Target, a winged helix-turn-helix domain-containing protein from Methylicorpusculum sp. (possibly just one domain of it): MILFPPEFGLLEVLMLQVGRVVSKDKIAQCLSTDQKELGDNAIEVYIHRLRKRIKPYDANIRAVRGLRYMLESVAGG

Starting nanobody, numbered sequentially along its chain: DVQLQASGGGSVQAGGSLRLSCVASQNIGENYLLGWYRQVPGSQRERVALIAGKIAVYAGSVEGRFTISRDNAKNSIYLQMNNLKPEDSAVYYCRAGGDESYWGQGTQVTVSS

A model of the two together, with the target as the first chain:
């Protein structure tokens, strides 16, 4: 798939931590070195878009206790 | 520690092709981020292509021209680069990331018009 900087960077952060929980604050910190305009709403929009983009690959972004996210593969396809 | 050896760079004319290789010193797990990044002197290193599990992601600037792949039997990561352009000229770095990131030493790609 093709991604552009905000979404590409977000997915990179999650791919570095596959199967592990990443806080929204950590995502914002990793992205804000390049993007000073990112707010909580922007991250949630990018997460929503990424969920749709990765679904065909049997992968999911799980929301954990509201403010945290985890990239996971769907086992067994 | 995982050591990565990058190779396959060189000089080609615009429209040409190169295949970059990156060999790891030991088995790389399926959940590790594997990728290729590139850097032009004086600029930040940029993402070119990343793979983890079944997900492969590309920068828009390489759409339809570059393909990342892996060969677990050879502990290797590849970047097939087709229809090369002068703006693709850079040092290309491979990466294996998990809790810690490991980087290759870089391989120079030079595309002349």
């Amino acid at each position: 798939m093709i991604l552009f900087p905000p979404e590409f960077g977000l997915l990179e952060v999650l791919m570095l931590q596959v199967g592990r929980v990443v806080s929204k604050d950590k995502i914002a910190q990793c992205l804000s070195t390049d993007q000073k305009e990112l707010g909580d709403n922007a991250i949630e929009v990018y997460i929503h878009r990424l969920r749709k983009r990765i679904k065909p690959y049997d992968a999911n972004i799980r929301a954990v206790r509201g403010l945290r996210y985890m990239l996971e593969s769907v086992a067994g396809g | 520690d995982v050591q990565l050896q990058a190779s396959g760079g060189g000089s080609v004319q615009a429209g040409g092709s190169l295949r970059l290789s990156c060999v790891a010193s030991q088995n790389i797990g399926e959940n590790y981020l594997l990728g290729w990044y590139r850097q032009v002197p004086g600029s930040q290193r940029e993402r070119v292509a990343l793979i983890a599990g079944k997900i492969a992601v590309y920068a828009g600037s390489v759409e339809g021209r570059f393909t990342i792949s892996r060969d677990n039997a050879k502990n290797s990561i590849y970047l097939q680069m087709n229809n090369l352009k002068p703006e693709d000229s850079a040092v290309y770095y491979c990466r294996a990331g998990g809790d810690e990131s490991y980087w290759g030493q870089g391989t120079q790609v030079t595309v002349s018009s």

The site centered on a target helix bearing F8, E12, M15 and L16. The binder's L33 and L50 lay against it, while its Y37, R47 and R95 made polar contacts with the acidic E12. Alongside, the CDR2 backbone paired with the target's N-terminal residues M1 and L3. Every structure and outcome here was predicted by a model, and none was tested in the laboratory.

Mutations always refer to the binder. Each design was built on the current lead, initially the starting nanobody, and compared with it.

## Design 1: G97M

G97, in CDR3, only grazed the target's L16. With methionine there, the model judged the nanobody much less likely to bind and could not place it with confidence. No new contacts could be read, but glycine may have allowed a close fit or a backbone bend that methionine could not.

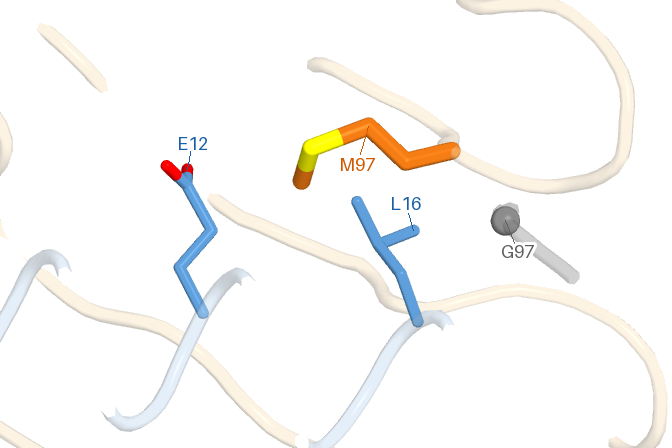
G97M near target E12 and L16, with the old side chain in gray, the new one in orange and target residues in blue. The close-ups each come from a single predicted structure, whose polar contacts are dashed; the text follows the consensus of the predictions, so the two can differ.

## Design 2: G98T

The neighboring G98 brushed the target's L16 and Q17. Threonine left the predicted chance of binding about the same, and was not kept. It touched those residues just as lightly, suggesting room for a side chain but little for this one to grip.

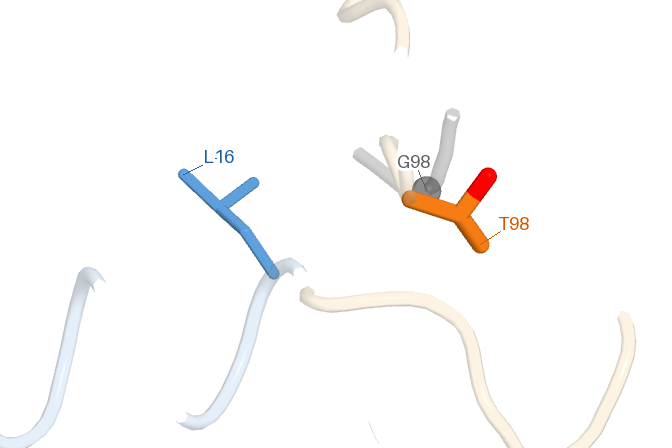
G98T beside target L16.

## Design 3: D99L

D99, also in CDR3, formed a salt bridge with the target's R20. By the model, the leucine version was about as likely to bind, so the lead stood. L99 rested against R20, and the binder's K54 lost its salt bridge to target D58. Arginine has a hydrocarbon stem, and packing against it may have offset the missing charge pair.

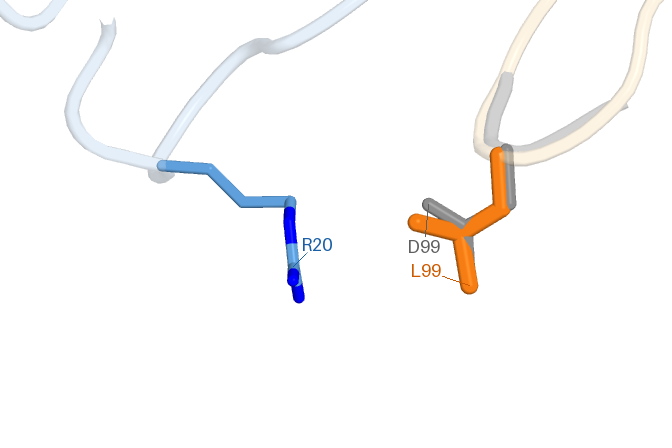
D99L beside target R20.

## Design 4: L33S/I55V

L33, in CDR1, lay across target E12, M15 and L16, while I55, in CDR2, met target I54 and Y57. The double mutant was less likely to bind, according to the model. S33 touched M15 and hydrogen-bonded to its backbone but gave up the other packing, and V55 kept only Y57. Shrinking the side chains probably cost more nonpolar contact than the hydrogen bond repaid, though either mutation could have been responsible.

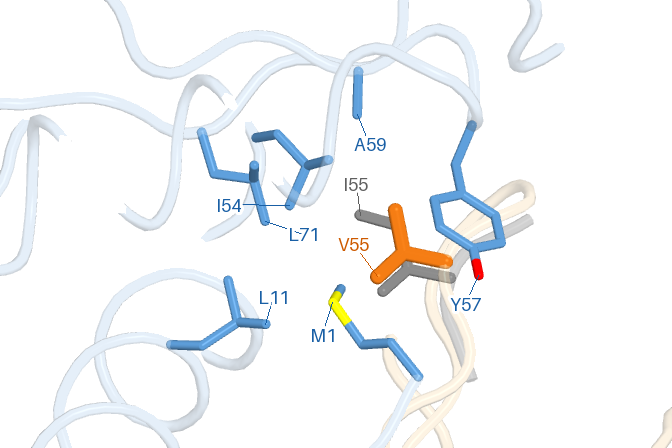
I55V among target M1, L11, I54, Y57, A59 and L71.

## Design 5: Y58W/G97R

Y58, in CDR2, made backbone hydrogen bonds with target M1 and L3 and leaned on I2; G97 lightly touched target L16. Binding became far less likely in the prediction, which yielded no reliable complex. Replacing G97 alone had already done as much, so this design said little about tryptophan at 58.

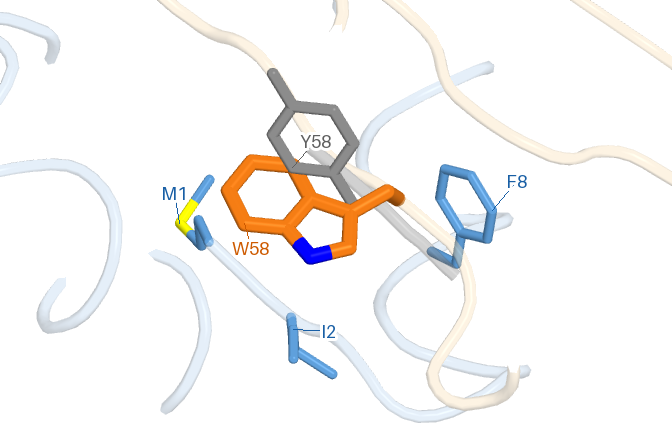
Y58W near target M1, I2 and F8.

## Design 6: L33M/A56I

L33 covered target E12, M15 and L16, and A56, in CDR2, shared a backbone hydrogen bond with target M1. The model rated this pair more likely to bind, and it became the current lead.

M33 stayed on M15 and L16, and I56 retained the backbone bond. The binder's I55 left target I54 and picked up L71. Flexible methionine may have fitted the helix better, or β-branched isoleucine may have steadied the extended CDR2 backbone. Their contributions were not separated.

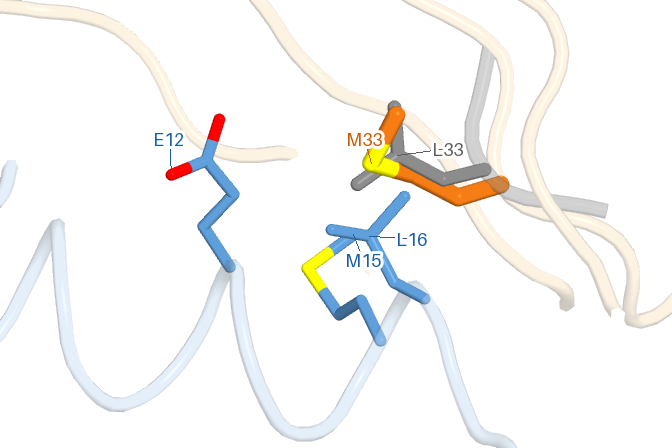
L33M against target E12, M15 and L16.

## Design 7: G53K/I55T

G53, in CDR2, had no lasting contact with the target, whereas I55 now sat among target M15, Y57, A59 and L71. Together the mutations lowered the modelled likelihood of binding. K53 just reached target V18, and T55 only skimmed M1, L11, M15 and A59. A smaller, polar residue plausibly suited that hydrophobic patch poorly, although the lysine may have contributed.

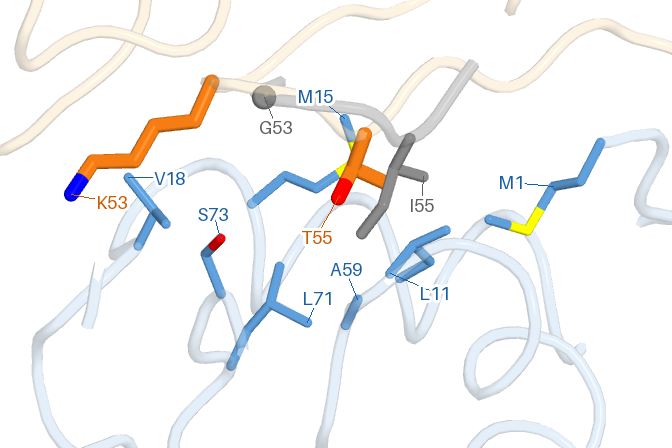
G53K/I55T with target M1, L11, M15, V18, A59, L71 and S73.

## Design 8: Y58M/G97W

Y58 still paired with the target's N-terminus, and G97 still lay close to target L16. This design was much less likely to bind, by the model, and its placement was too uncertain to interpret. Another large residue at 97 was the likeliest cause, leaving the effect of M58 unknown.

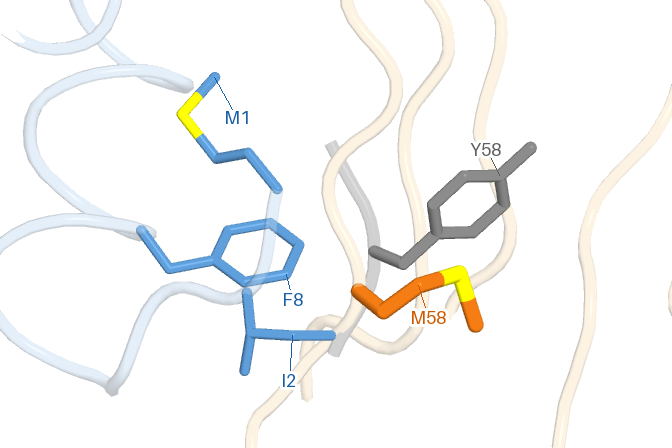
Y58M near target M1, I2 and F8.

## Design 9: I56Y/S101L

I56 held target M1 through its backbone, and S101, in CDR3, made glancing contact with target L16. The prediction put this design's chance of binding below the lead's. Y56 kept the backbone bond, and L101 hardly touched L16, so the larger side chains added no real packing. Elsewhere contacts were reshuffled, with the binder's L50 leaving target M15 and its K54 losing the salt bridge to target D58. These shifts offered no clear explanation.

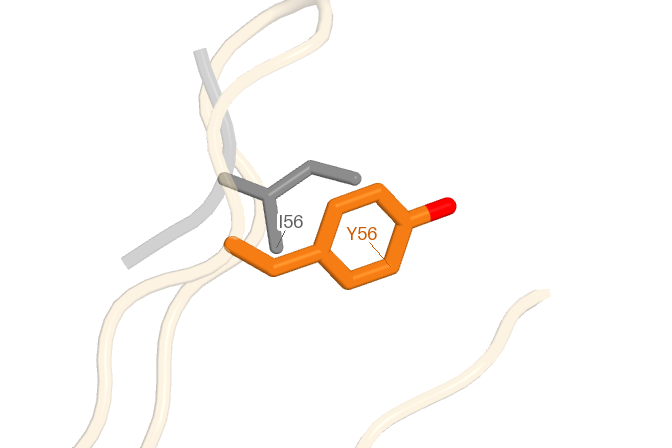
I56Y, with no target residue close enough to be drawn.

## Design 10: N31Y/I51V

N31, in CDR1, rested on target V18, and I51, in CDR2, brushed target M15. The model found binding neither more nor less likely, and the lead was retained. Neither new residue held a contact, but the binder's Y32 took over at V18, which may have compensated.

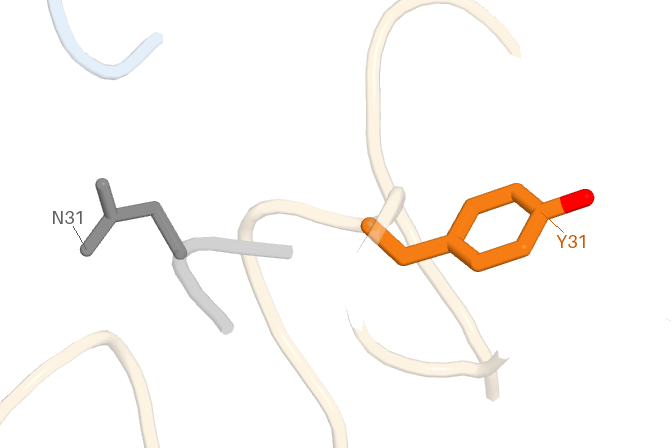
N31Y, with the old binder laid onto the new pose and no target residue near enough to draw.

## Design 11: L50M/I55W

L50, in CDR2, spanned target F8, E12 and M15, and I55 touched target M15, Y57, A59 and L71. Predicted binding was less likely with these mutations. M50 exchanged M15 for target L11, while W55 met target M1, I54, Y57 and A59 but not M15 or L71. The binder's M33 also slipped off M15. Poorer coverage of that methionine was a plausible cause, though it could not be assigned to one mutation.

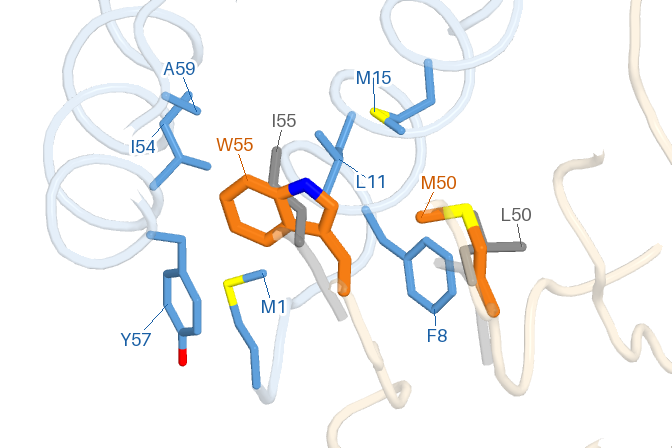
L50M/I55W among target M1, F8, L11, M15, I54, Y57 and A59.

## Design 12: A52Y/V57F

Both positions lay in CDR2, with A52 against target M15 and V57 against target M1, L3 and F8. The aromatic pair made binding far less likely in the model. Y52 added target V18, and F57 traded F8 for target L11 and I54. However, the binder's I56 lost its backbone bond to M1, and its Y58 came off target I2. The added bulk may have pried CDR2 away from the target's N-terminus.

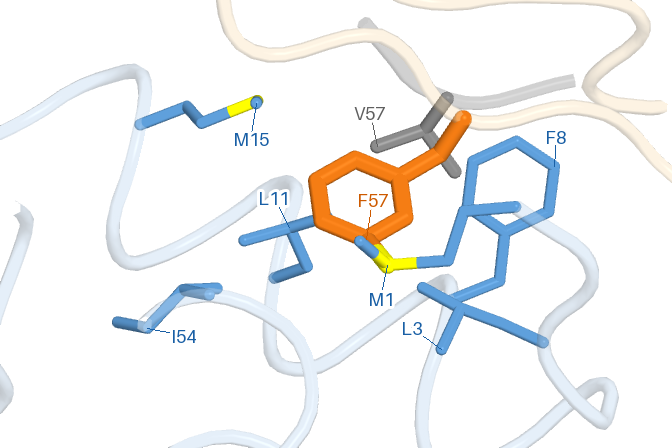
V57F among target M1, L3, F8, L11, M15 and I54.

## Design 13: G97V/D99F

G97 grazed target L16, and D99 was paired with target R20. By the model, the result was much less likely to bind. V97 did pack against L16, but the binder's R95 lost its contact there, and F99 found no steady partner. Valine may have crowded the loop, consistent with the other replacements at 97, although phenylalanine could have shared the blame.

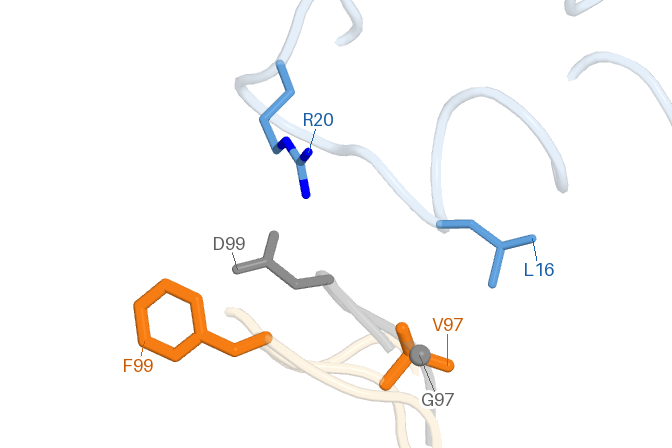
G97V/D99F near target L16 and R20.

## Design 14: G53R/G98Q

G53 had no steady partner, while in the current lead G98 made a backbone hydrogen bond to target Q17. This combination was predicted to be more likely to bind and took over as the current lead.

R53 packed on target V18 and S73 and hydrogen-bonded to the S73 backbone. Q98 only brushed target L16 and R20, and the binder's E30 gained a hydrogen bond to the backbone of target G76. Arginine's reach and hydrogen-bond donors seemed well suited to this edge of the site, but a role for Q98 remained possible.

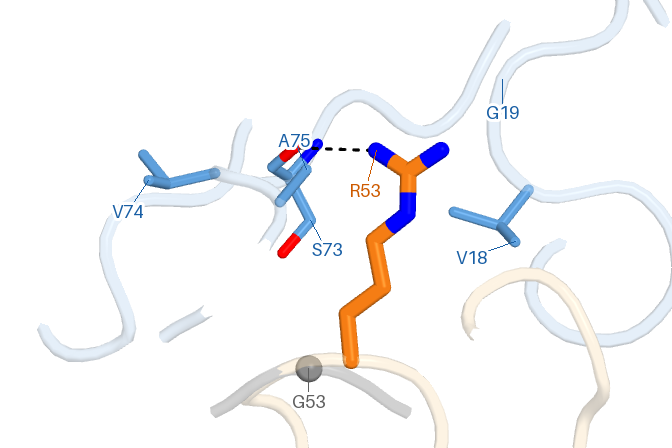
G53R near target V18, G19, S73, V74 and A75.

## Design 15: M33L/Q98G

M33 lay on target E12, M15 and L16, and Q98 lightly touched target L16 and R20. Restoring both starting residues left the nanobody less likely to bind, according to the model. L33 met the same residues as methionine, and G98 grazed L16 and Q17. Farther off, the binder's E30 and R53 lost their hydrogen bonds to the target backbone, and its L50 left target M15. At least one of M33 and Q98 therefore seemed to help, perhaps by positioning other residues.

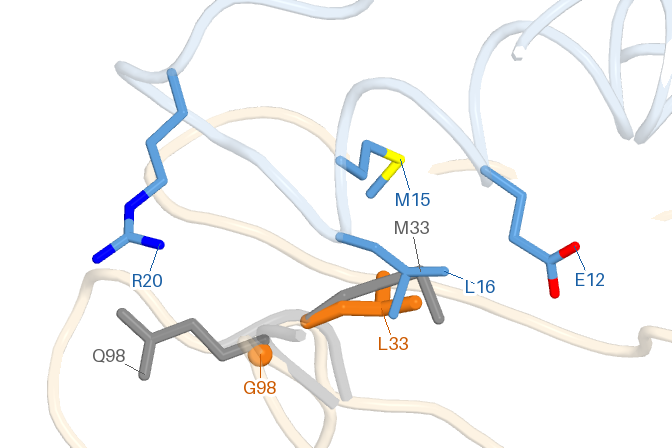
M33L/Q98G near target E12, M15, L16 and R20.

## Design 16: A52L

A52 touched only M15 on the target. Leucine raised the predicted likelihood of binding, giving a new current lead. L52 bridged target M15 and V18, although the binder's R53 left V18, its I55 left M15, and its E30 lost the bond to target G76.

This mutation came alone, so the gain was its own, probably from filling hydrophobic space that alanine left open. Tyrosine had reached the same residues in design 12, but it was bulkier and came with V57F.

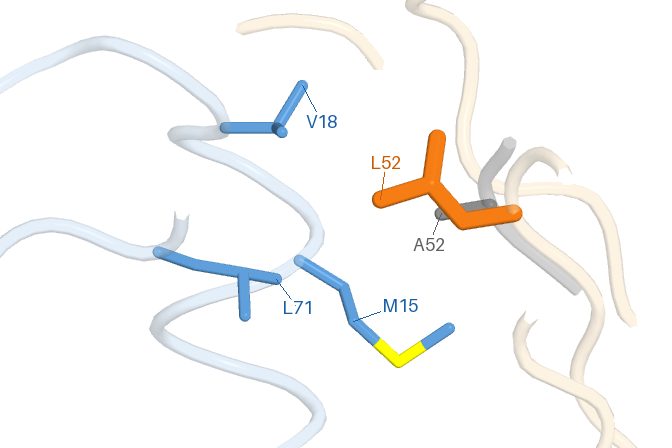
A52L beside target M15, V18 and L71.

## The resulting nanobody

Design 16 was the best overall, carrying L33M/A52L/G53R/A56I/G98Q. By the model, it was far more likely to bind than the starting nanobody, and its interface was confidently predicted.

Final sequence: DVQLQASGGGSVQAGGSLRLSCVASQNIGENYMLGWYRQVPGSQRERVALILRKIIVYAGSVEGRFTISRDNAKNSIYLQMNNLKPEDSAVYYCRAGQDESYWGQGTQVTVSS

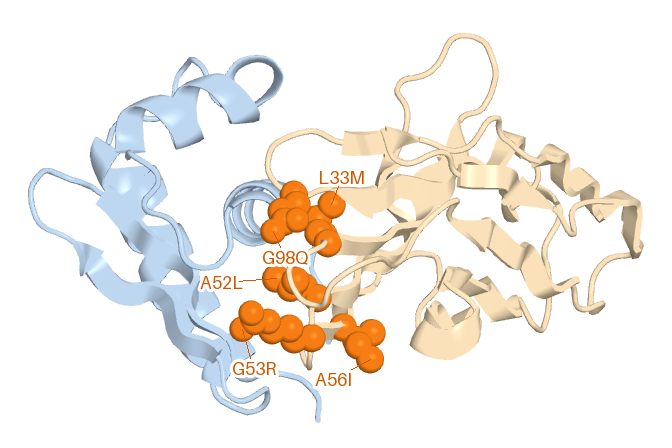
The final complex, with the target in pale blue, the binder in pale orange and the side chains that differ from the start as orange spheres.

## What the target wanted

The predictions favored medium-sized hydrophobic side chains over the target's helix and neighboring strands: binder M33 on M15 and L16, L50 on F8 and M15, L52 on M15 and V18, and I55 on A59 and L71. They also favored designs in which the binder's I56 and Y58 paired with the target's N-terminal backbone, with V57 packed between them.

Polar contacts completed the modelled interface. Binder Y37, R47 and R95 engaged target E12, though they were never varied, and the long, basic R53 reached the backbone of target S73. Binder K54 and D99 paired with target D58 and R20, but those salt bridges appeared dispensable in design 3. Glutamine at binder position 98 belonged to the favored combination, with its own contribution unresolved.

The predictions argued most consistently against replacing the binder's G97. They also disfavored designs with serine at 33, with smaller, polar or much larger residues at 55, or with aromatics at both 52 and 57, although those mutations were all tested in pairs.